# Lecture notes: a three-helix minibinder on a methionine-rich helical surface

The residue to learn first on this target is a methionine, one of an adjacent pair on a helix. Its side chain is long, flexible and greasy, so a binder can bury oily groups against it, but it offers no charge to grip. The target is the nucleoid-associated protein GXZ79_01485, from the Terrabacteria group; the sequence shown may be only one domain of it.

Target sequence: MNPGMLNKLKKMQKEMMEAQEAIEQKEYFGKASGVTIIMQGTRQVIDVKINPEMLEEVEMLQDAILLATNDALKQIEKESEETMKQFSGGLGGFGF

Starting binder, 89 residues: SKTSEEQIEELYKILKKYAEKLYEDYKNGKLNLENLKKLQKDLVDEFMKIFDKAFKNGVDSRTLLKLLQEFIEFLIIIEEIMEKVEKKQ

This is the structural model for those sequences.
């Protein structure tokens, strides 16, 4: 193996890990009706906000929680995919 | 996601396979420069082919990045062994 190639690969892996860590530190706001789910990029829920008017109809509240949660998850998925795509061509182009 | 999980498992098996091969070469007195270069080349060819496909398809890349780190650390170990073998000659 070319030692210079190992150093480049090590650097790229470090950059990819830093990009992943940056996504994990971000907060994402999933919203539906009067419900907001605040999630970190790790997919950990860190806060839930419910408009008290939603408490009057349980089925509507349950639907809003589902939609808001999935909205936050989709935002994380989309940003992770977009961020990491910038590295995939570089790995394949290493001339292995 | 199911495809990504299968590829992650295959990558783990590749690392294990070549770690075992390196140990067997050591045990059998076959740690020489030619065998180490072939082992490293075969490892790189096999791992990167699957890793590239998995990475293009993955949306959660933390496990893949940890596997990539383990792969790079293994390559560094092989390189260090090759340097030591070369210096004894």
């Amino acid at each position: 193996m070319n030692p210079g190639m190992l150093n480049k690969l090590k650097k790229m892996q470090k950059e990819m890990m830093e990009a992943q860590e940056a996504i994990e530190q971000k907060e994402y706001f999933g919203k539906a009706s009067g419900v907001t789910i605040i999630m970190q990029g790790t997919r950990q829920v860190i806060d839930v906000k419910i408009n008290p008017e939603m408490l009057e109809e349980v089925e509507m509240l349950q639907d809003a929680i589902l939609l808001a949660t999935n909205d936050a998850l989709k935002q994380i998925e989309k940003e992770s995919e977009e961020t990491m795509k910038q590295f995939s061509g570089g790995l394949g182009g290493f001339g292995f | 996601s199911k495809t990504s999980e299968e590829q992650i498992e295959e990558l783990y098996k590749i690392l294990k396979k070549y770690a075992e091969k390196l140990y067997e070469d050591y045990k059998n007195g076959k740690l020489n420069l030619e065998n180490l270069k072939k082992l490293q080349k075969d490892l790189v060819d096999e791992f990167m082919k699957i890793f590239d496909k998995a990475f293009k398809n993955g949306v959660d890349s933390r496990t893949l990045l940890k596997l990539l780190q383990e792969f790079i650390e293994f390559l560094i170990i092989i390189e260090e062994i090759m340097e030591k073998v070369e210096k004894k000659q």

The methionine is M16, and M17 is its partner. Around them the target shows more greasy side chains (L6, L9, M12, M84, F87), a few charged ones (K10, E24, E81) and a loop near S88 and G89. The binder meets this surface mainly with its second and third helices. In the starting design, binder F55 lay against target M16, M84 and L91, and binder R62 formed a salt bridge with target E24.

Every structure here is a computed model, and whether a replacement helped, hurt or did neither was also judged by computation, not in the laboratory. Each variant was built on the current lead, meaning the best design so far. Try to guess each outcome before reading on.

## 1. K37S

K37 sat on the binder's second helix and had no steady contact with the target. The replacement exchanged a long, positively charged side chain for a short, polar one.

With K37S in place, the binder was predicted to outbind the starting design, by a plain margin. S37 itself made only a faint contact with target M1. Elsewhere, binder F47 gained a contact with target L91, and binder S61 gained one with M84, while the hydrogen bond from the backbone of binder L65 to target Q13 was lost. These mixed changes do not clearly explain the gain. K37S was carried forward.

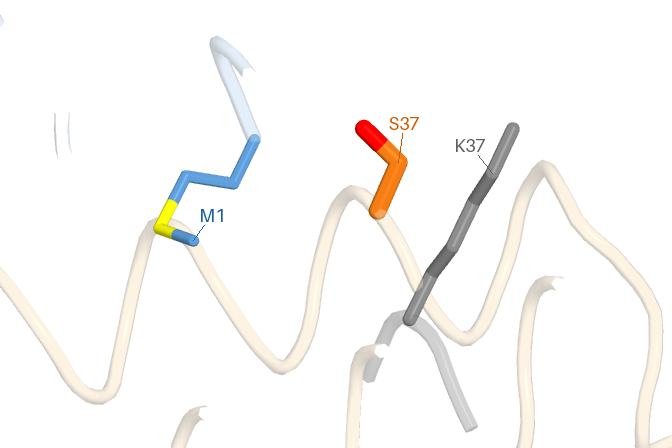
Close-up of K37S beside target M1, with the old side chain in gray, the new one in orange and the target in blue. Here and below, any dashes link polar atoms that lie close in one sampled model; the text counts only contacts that most of the models share.

## 2. Q40R, K41R, F55L and L65D

Three of these positions were on the binder's second helix. Q40 lay against target M1, K41 had no steady contact, and F55 rested on target M84, F87 and S88. The fourth, L65 on the third helix, was buried against target M16, M17 and Q20.

Given these four replacements, the model expected binding that was greatly diminished. The predicted complex was too uncertain for any new contacts to be read. One likely contributor is L65D, which would set a negative charge among greasy methionines, but the four changes were not separated. The current lead stayed as it was.

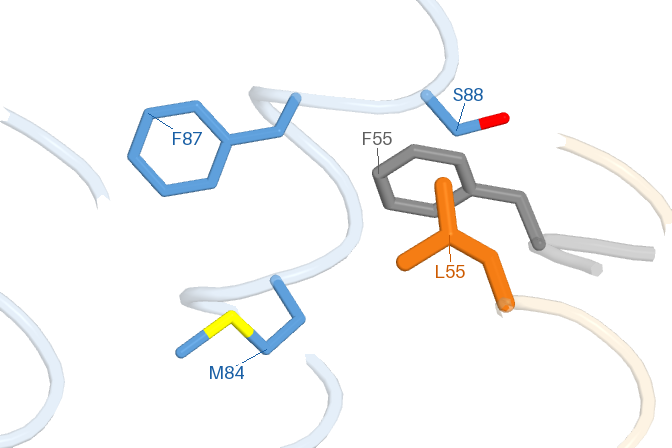
Close-up of F55L, with target M84, F87 and S88.

## 3. Q40E and D52N

Both positions were on the binder's second helix. Q40 lay against target M1, and D52 made a slight contact with target G89. Each replacement kept the side chain's size nearly constant: Q40E added a negative charge, and D52N removed one.

With Q40E and D52N, the binder was predicted to hold the target about as tightly as before. E40 now rested against target M5 instead of M1, and N52 made slight contacts with S88 and L91. Binder F47 lost its contact with L91. Similar size and retained polarity may explain why so little changed. The lead was not replaced.

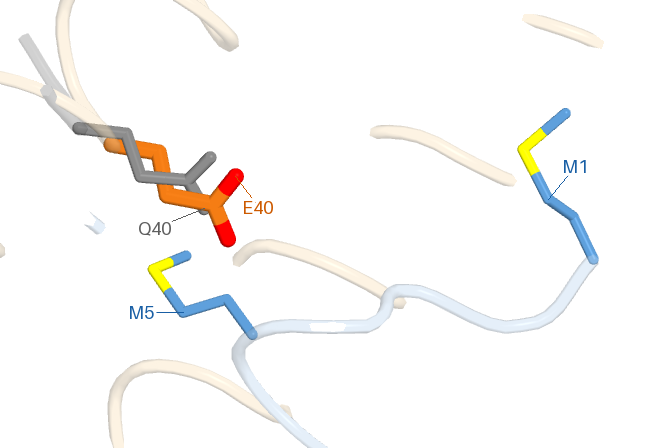
Close-up of Q40E in the variant that also carried D52N, with target M1 and M5.

## 4. Q40E

Here the first of those replacements was tested alone. Q40 in the lead still lay against target M1.

Introducing Q40E was predicted to leave binding to the target essentially intact. E40 kept the contact with M1 and added one with M5. Glutamate and glutamine are close in size, so the same greasy contact probably remained available to either. The current lead was kept, still with Q40.

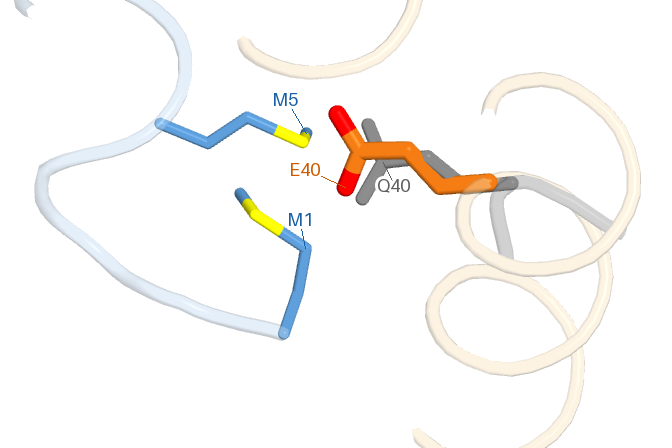
Close-up of Q40E alone, with target M1 and M5.

## 5. Q40E, K41E, F55I and I76E

On the binder's second helix, Q40 touched target M1, K41 had no steady contact, and F55 lay against target M84, F87 and S88. On the third helix, I76 rested against target L6 and K10. Three of the replacements brought in glutamate; the other exchanged an aromatic ring for a smaller, branched side chain.

With all four introduced, the predicted verdict for binding was a plain improvement. E76 kept its contacts with L6 and K10 and added a salt bridge with K10. I55 touched K85, F87 and S88, and binder D52 gained a hydrogen bond to the backbone of target G89. E40 made only a slight contact with N2, and E41 made none that was steady. The opposite charges of E76 and K10 offer a sensible partial explanation, though no variant isolated that change. All four replacements joined K37S in the new lead.

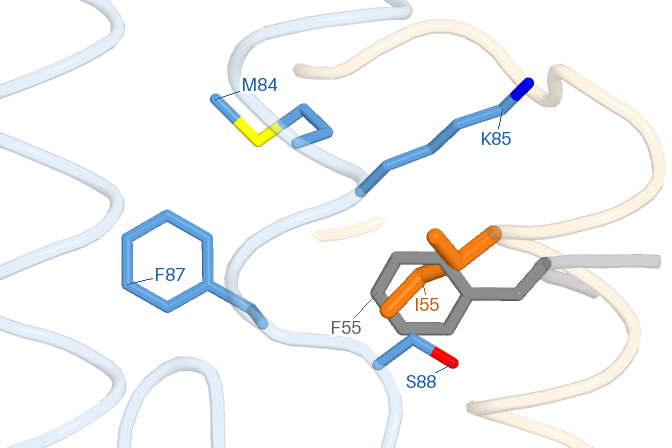
Close-up of F55I, with target M84, K85, F87 and S88.

## 6. D52S and L68A

D52, on the binder's second helix, formed a hydrogen bond to the backbone of target G89. L68, on the third helix, lay against target M12 and Q13. Both replacements were smaller than the residues they replaced.

With D52S and L68A in place, the binder was predicted to underperform the current lead by a plain margin. S52 still formed a hydrogen bond, now to the backbone of S88. A68 kept Q13 but lost M12. Alanine's smaller greasy surface may have contributed, although the two effects cannot be separated. Neither replacement was kept.

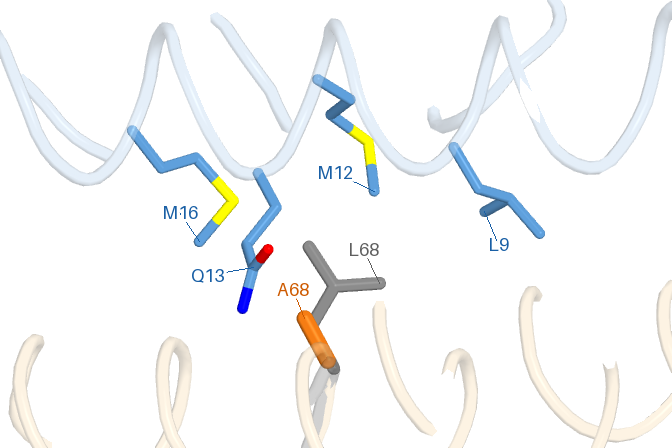
Close-up of L68A, with target L9, M12, Q13 and M16.

## 7. D52S, I55L, L65K and E79M

D52 bonded to the backbone of target G89, and I55, also on the second helix, touched K85, F87 and S88. On the third helix, L65 was buried against M16, M17 and Q20, while E79 made slight contacts with M1, N2 and L6.

Given this set, the model expected binding that was far weaker. S52 had no steady contact, and L55 touched M84 and S88. K65 kept only a trace of contact with M16. M79 gained contacts with M1 and P3, but the salt bridge between binder R62 and target E24 disappeared. A charged lysine is a poor match for the methionines that L65 had covered, which may account for part of the loss. The lead was unchanged.

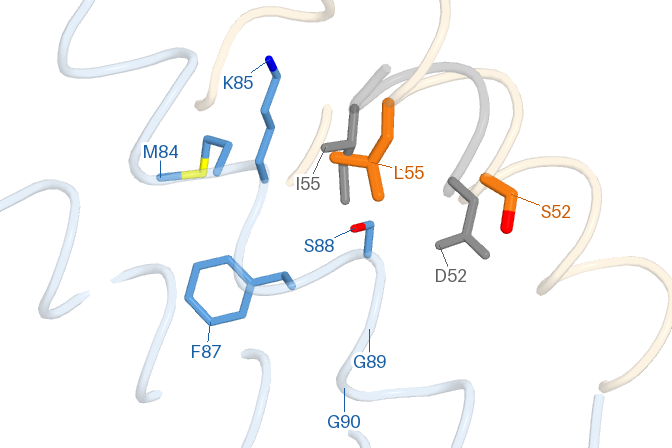
Close-up of I55L and D52S, with target M84, K85, F87, S88, G89 and G90.

## 8. I55W and L68W

I55, on the binder's second helix, touched target K85, F87 and S88. L68, on the third, touched M12 and Q13. Both replacements brought in tryptophan, the largest of the standard side chains.

With I55W and L68W, the binder was predicted to hold the target far less tightly. W55 moved to M16 and M84. W68 touched L9, Q13 and M16 and formed a hydrogen bond to the backbone of L9. Yet binder D52 lost its hydrogen bond to the backbone of G89, and binder F51 lost M12. The added bulk may have disturbed neighboring contacts, so new contacts alone did not secure a better prediction. The lead stood.

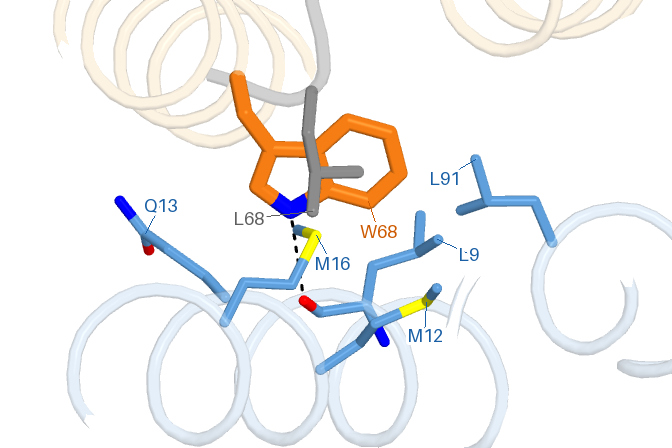
Close-up of L68W, with target L9, M12, Q13, M16 and L91.

## 9. Q69I and L75K

Both positions were on the binder's third helix. Q69 formed a hydrogen bond with target Q13, and L75 lay against target L6. One replacement turned a polar side chain greasy, and the other turned a greasy one positive.

Introducing Q69I and L75K was predicted to lower binding to the target by a large margin. I69 still touched Q13 but could not form a side-chain hydrogen bond. K75 left L6 for L9, and binder V44 lost its contact with M5. Mismatched polarity at both positions is a reasonable suspect, with the blame undivided. Neither change was carried forward.

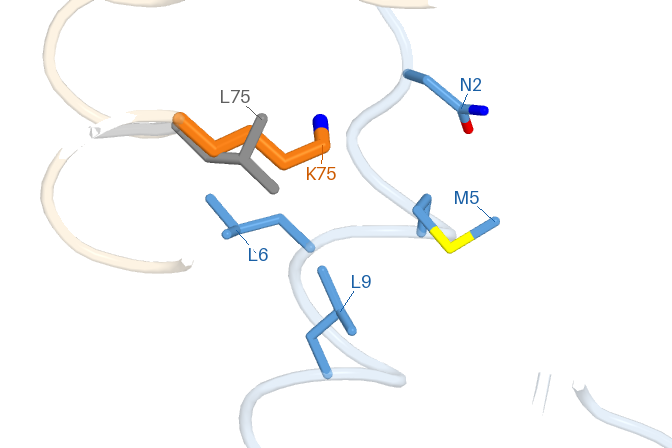
Close-up of L75K, with target N2, M5, L6 and L9.

## 10. R62Q, L64F, L65V and E83R

All four positions were on the binder's third helix. R62 held its salt bridge with target E24, L64 touched M84, and L65 covered M16, M17 and Q20. E83 had no steady contact.

With these replacements introduced, the predicted verdict for binding was a severe impairment. Q62 made only a slight contact with Q20, F64 shifted to M16, and V65 lost Q20. R83 still made no steady contact. There were gains too, including a salt bridge between binder D60 and target R43. The clearest loss was the charge pairing with E24, which neutral glutamine cannot supply, though the other changes may also matter. The lead kept its original residues.

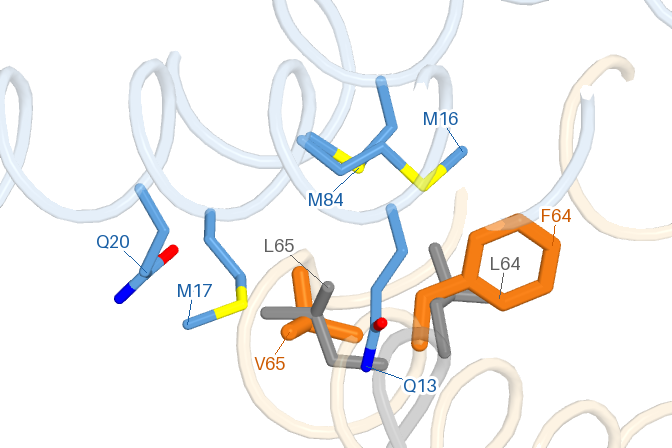
Close-up of L65V and L64F, with target Q13, M16, M17, Q20 and M84.

## 11. D52Q and S61D

D52, on the binder's second helix, bonded to the backbone of target G89. S61, at the third helix, formed a hydrogen bond with target Q20 and touched M84.

With D52Q and S61D in place, the binder was predicted to fall plainly short of the current lead. Q52 touched G90 but lost the hydrogen bond at G89. D61 touched Q20 and M84 and formed a hydrogen bond with S80. The lost bond at position 52 may have outweighed the new one at 61, but the pair was not tested apart. Both replacements were dropped.

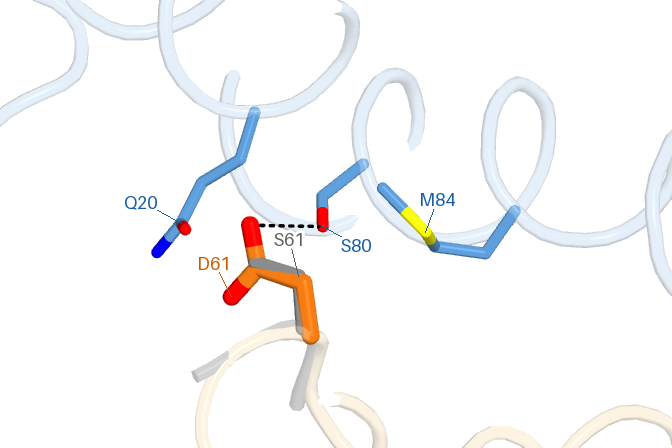
Close-up of S61D, with target Q20, S80 and M84.

## 12. F51L, L68I, I72Q and L75S

F51, on the binder's second helix, lay against target M12 and M16. The others were on the third helix: L68 touched M12 and Q13, I72 covered L9, K10 and Q13, and L75 touched L6.

Given these four replacements, the model expected binding that was much poorer. L51 and Q72 were left with only slight contacts. I68 touched Q13 and M16, and S75 still reached L6. The salt bridge between binder E76 and target K10 was also lost. Trading greasy surface for polar groups at 72 and 75 probably suited this region badly, but the individual costs are unknown. The current lead remained.

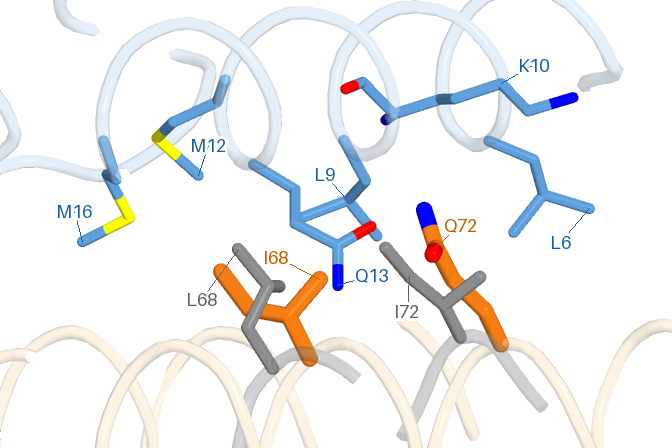
Close-up of L68I and I72Q, with target L6, L9, K10, M12, Q13 and M16.

## 13. M48L, D52S, N57D and F71L

On the binder's second helix, M48 touched target G90, D52 bonded to the backbone of G89, and N57 had no steady contact. On the third helix, F71 lay against L9.

With this set, the binder was predicted to bind the target about as tightly as the lead. L48 touched L9 and F96, S52 bonded to the backbone of S88, and D57 remained without steady contact. L71 made only a slight contact with L9. Keeping greasy side chains at 48 and 71 may have helped preserve the balance. The lead was not updated.

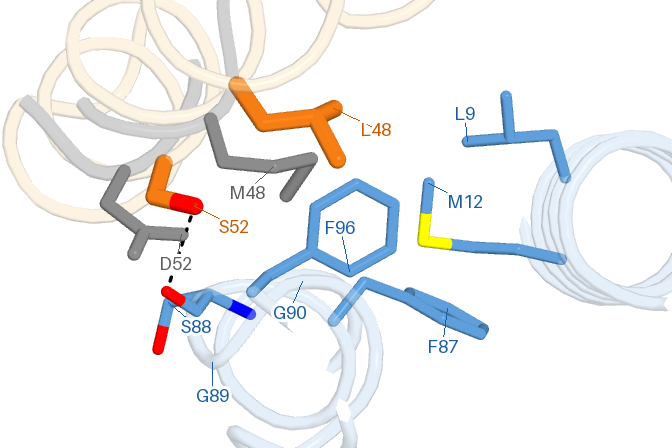
Close-up of M48L and D52S, with target L9, M12, F87, S88, G89, G90 and F96.

## 14. I72L and E86N

Both positions were on the binder's third helix. I72 covered target L9, K10 and Q13, while E86 had no steady contact.

Introducing I72L and E86N was predicted to leave binding roughly intact. L72 touched the same three target residues, and N86 still touched none steadily. Isoleucine and leucine are equally greasy and alike in size, which fits the unchanged contacts. The lead kept I72 and E86.

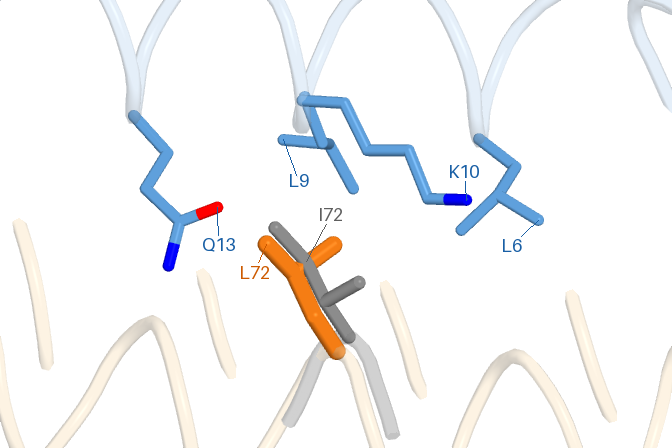
Close-up of I72L, with target L6, L9, K10 and Q13.

## 15. E40R, R62H, L65F and L75K

E40, on the binder's second helix, made a slight contact with target N2. On the third helix, R62 bridged to E24, L65 covered M16, M17 and Q20, and L75 touched L6.

With all four introduced, the predicted verdict for binding was a large impairment. The modelled complex was too uncertain to show what the new side chains touched. Placing a charged lysine where leucine had met L6 is one plausible problem, but the contacts cannot apportion the loss. The lead stayed in place.

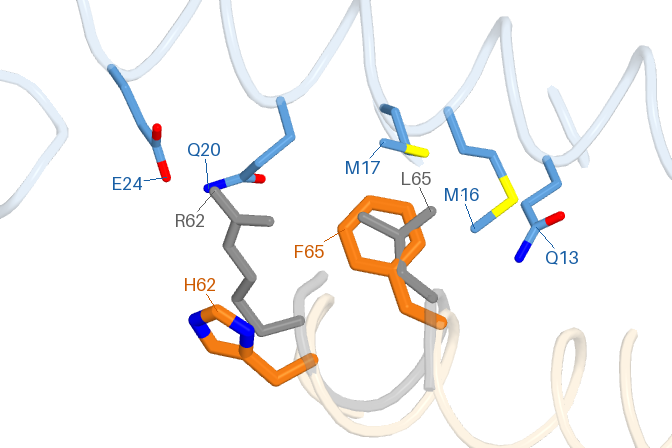
Close-up of L65F and R62H, with target Q13, M16, M17, Q20 and E24.

## 16. F51W and G58K

F51, on the binder's second helix, lay against target M12 and M16. G58, in the loop that follows, made a slight contact with E81.

With F51W and G58K in place, the binder was predicted to match the current lead. W51 kept both methionines and added a hydrogen bond to the backbone of F87. K58 made a firmer contact with E81. Tryptophan preserved the aromatic, greasy character of position 51, which may explain why it was tolerated; the extra contacts brought no clear predicted gain. The lead kept F51 and G58.

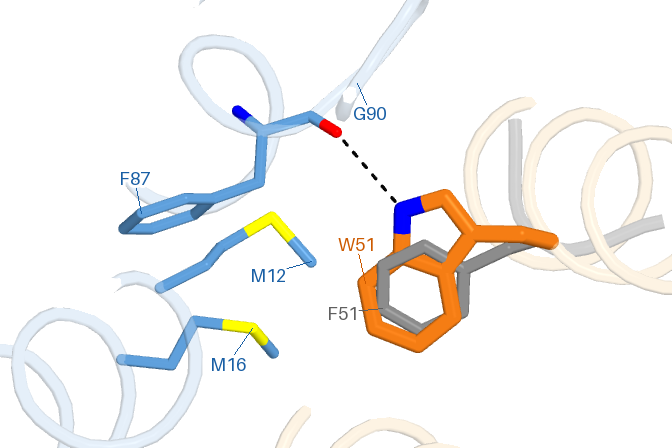
Close-up of F51W, with target M12, M16, F87 and G90.

## 17. V44L and M48L

Both positions were on the binder's second helix. V44 touched target M5, and M48 touched G90.

Given V44L and M48L, the model expected binding that was nearly unaltered. L44 kept M5, L48 touched F96, and binder L65 lost its contact with Q20. All the side chains involved in the exchange were greasy, a likely reason for the small effect. The lead was left alone.

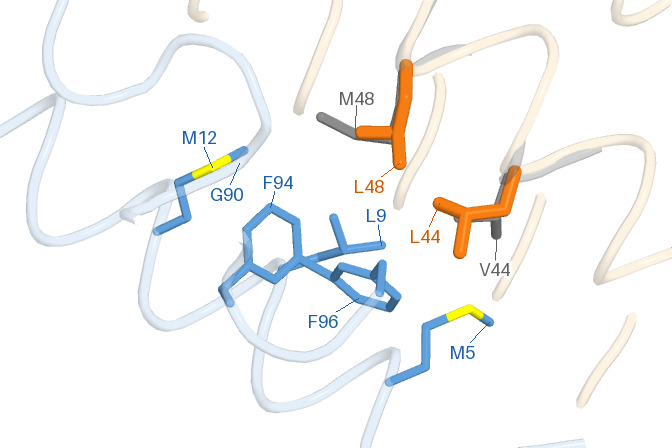
Close-up of M48L and V44L, with target M5, L9, M12, G90, F94 and F96.

## 18. K56N and S61A

K56, on the binder's second helix, made a slight contact with target S88. S61, on the third, formed a hydrogen bond with Q20 and touched M84.

With K56N and S61A, the binder was predicted to hold the target more tightly, by a plain margin. N56 formed a hydrogen bond with S88. A61 gave up the hydrogen bond with Q20 but touched both Q20 and M84. Alanine's small, greasy side chain suits a methionine neighbor, and N56 added a polar contact; either or both may have helped. Both replacements entered the lead.

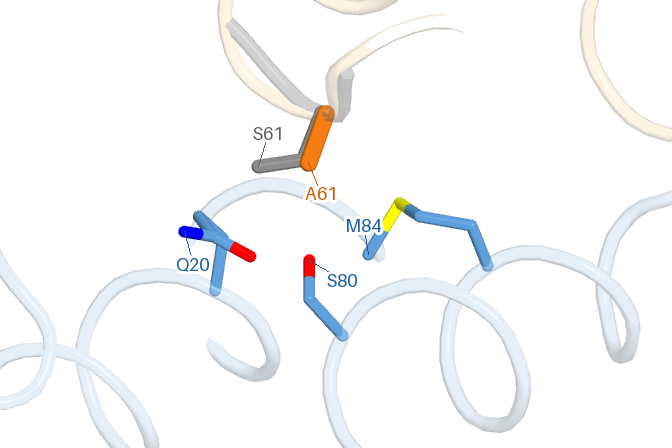
Close-up of S61A, with target Q20, S80 and M84.

## The final design

This last lead was the best design overall, and it was predicted to bind far better than the starting design. It carried K37S, Q40E, K41E, F55I, K56N, S61A and I76E.

Final binder: SKTSEEQIEELYKILKKYAEKLYEDYKNGKLNLENLSKLEEDLVDEFMKIFDKAINNGVDARTLLKLLQEFIEFLEIIEEIMEKVEKKQ

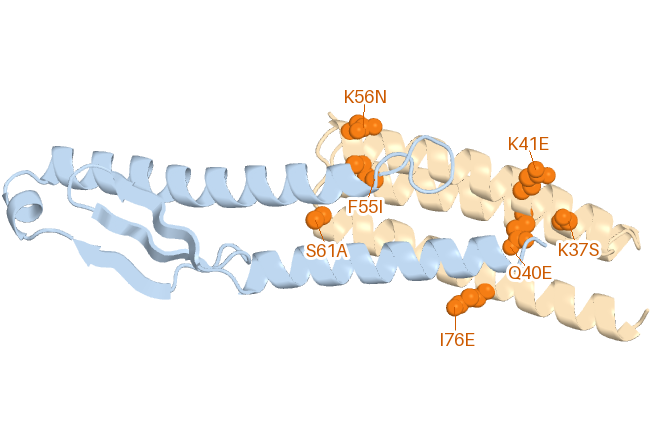
The whole final complex, with the target in pale blue, the binder in pale orange and the side chains that differ from the start as orange spheres.

## What this target wants from a binder

The predictions favor a greasy core on the binder's third helix. L65 faced target M16 and M17, and every set that replaced it, whether with a charged residue, valine or phenylalanine, scored much worse. L68 met M12 and Q13; alanine, tryptophan and isoleucine there all appeared in weaker sets. L75 faced L6, and sets with lysine or serine there also fell far behind. Because these changes always came with others, they support keeping leucine without proving its separate value. Position 72 appeared to accept isoleucine or leucine, while glutamine appeared only in a much weaker set.

On the second helix, the predictions favor an aromatic residue at 51, against M12 and M16, and isoleucine at 55, near F87. Positions 44 and 48 tolerated exchanges among greasy residues.

Polar partners matter around this core. R62 is worth keeping opposite E24, and E76 opposite K10. Q69 can bond with Q13, and N56 with S88. D52 is a sound choice near G89, although asparagine and serine each appeared in a set that held level. Position 61 favors small alanine over aspartate, again with some doubt because both were tested in pairs.

What to avoid, then, is charge placed against the methionines and L6, needless bulk at 55 and 68, and the loss of charge pairs at the edges. Counting new contacts is not enough: several variants gained some and were still predicted to bind worse.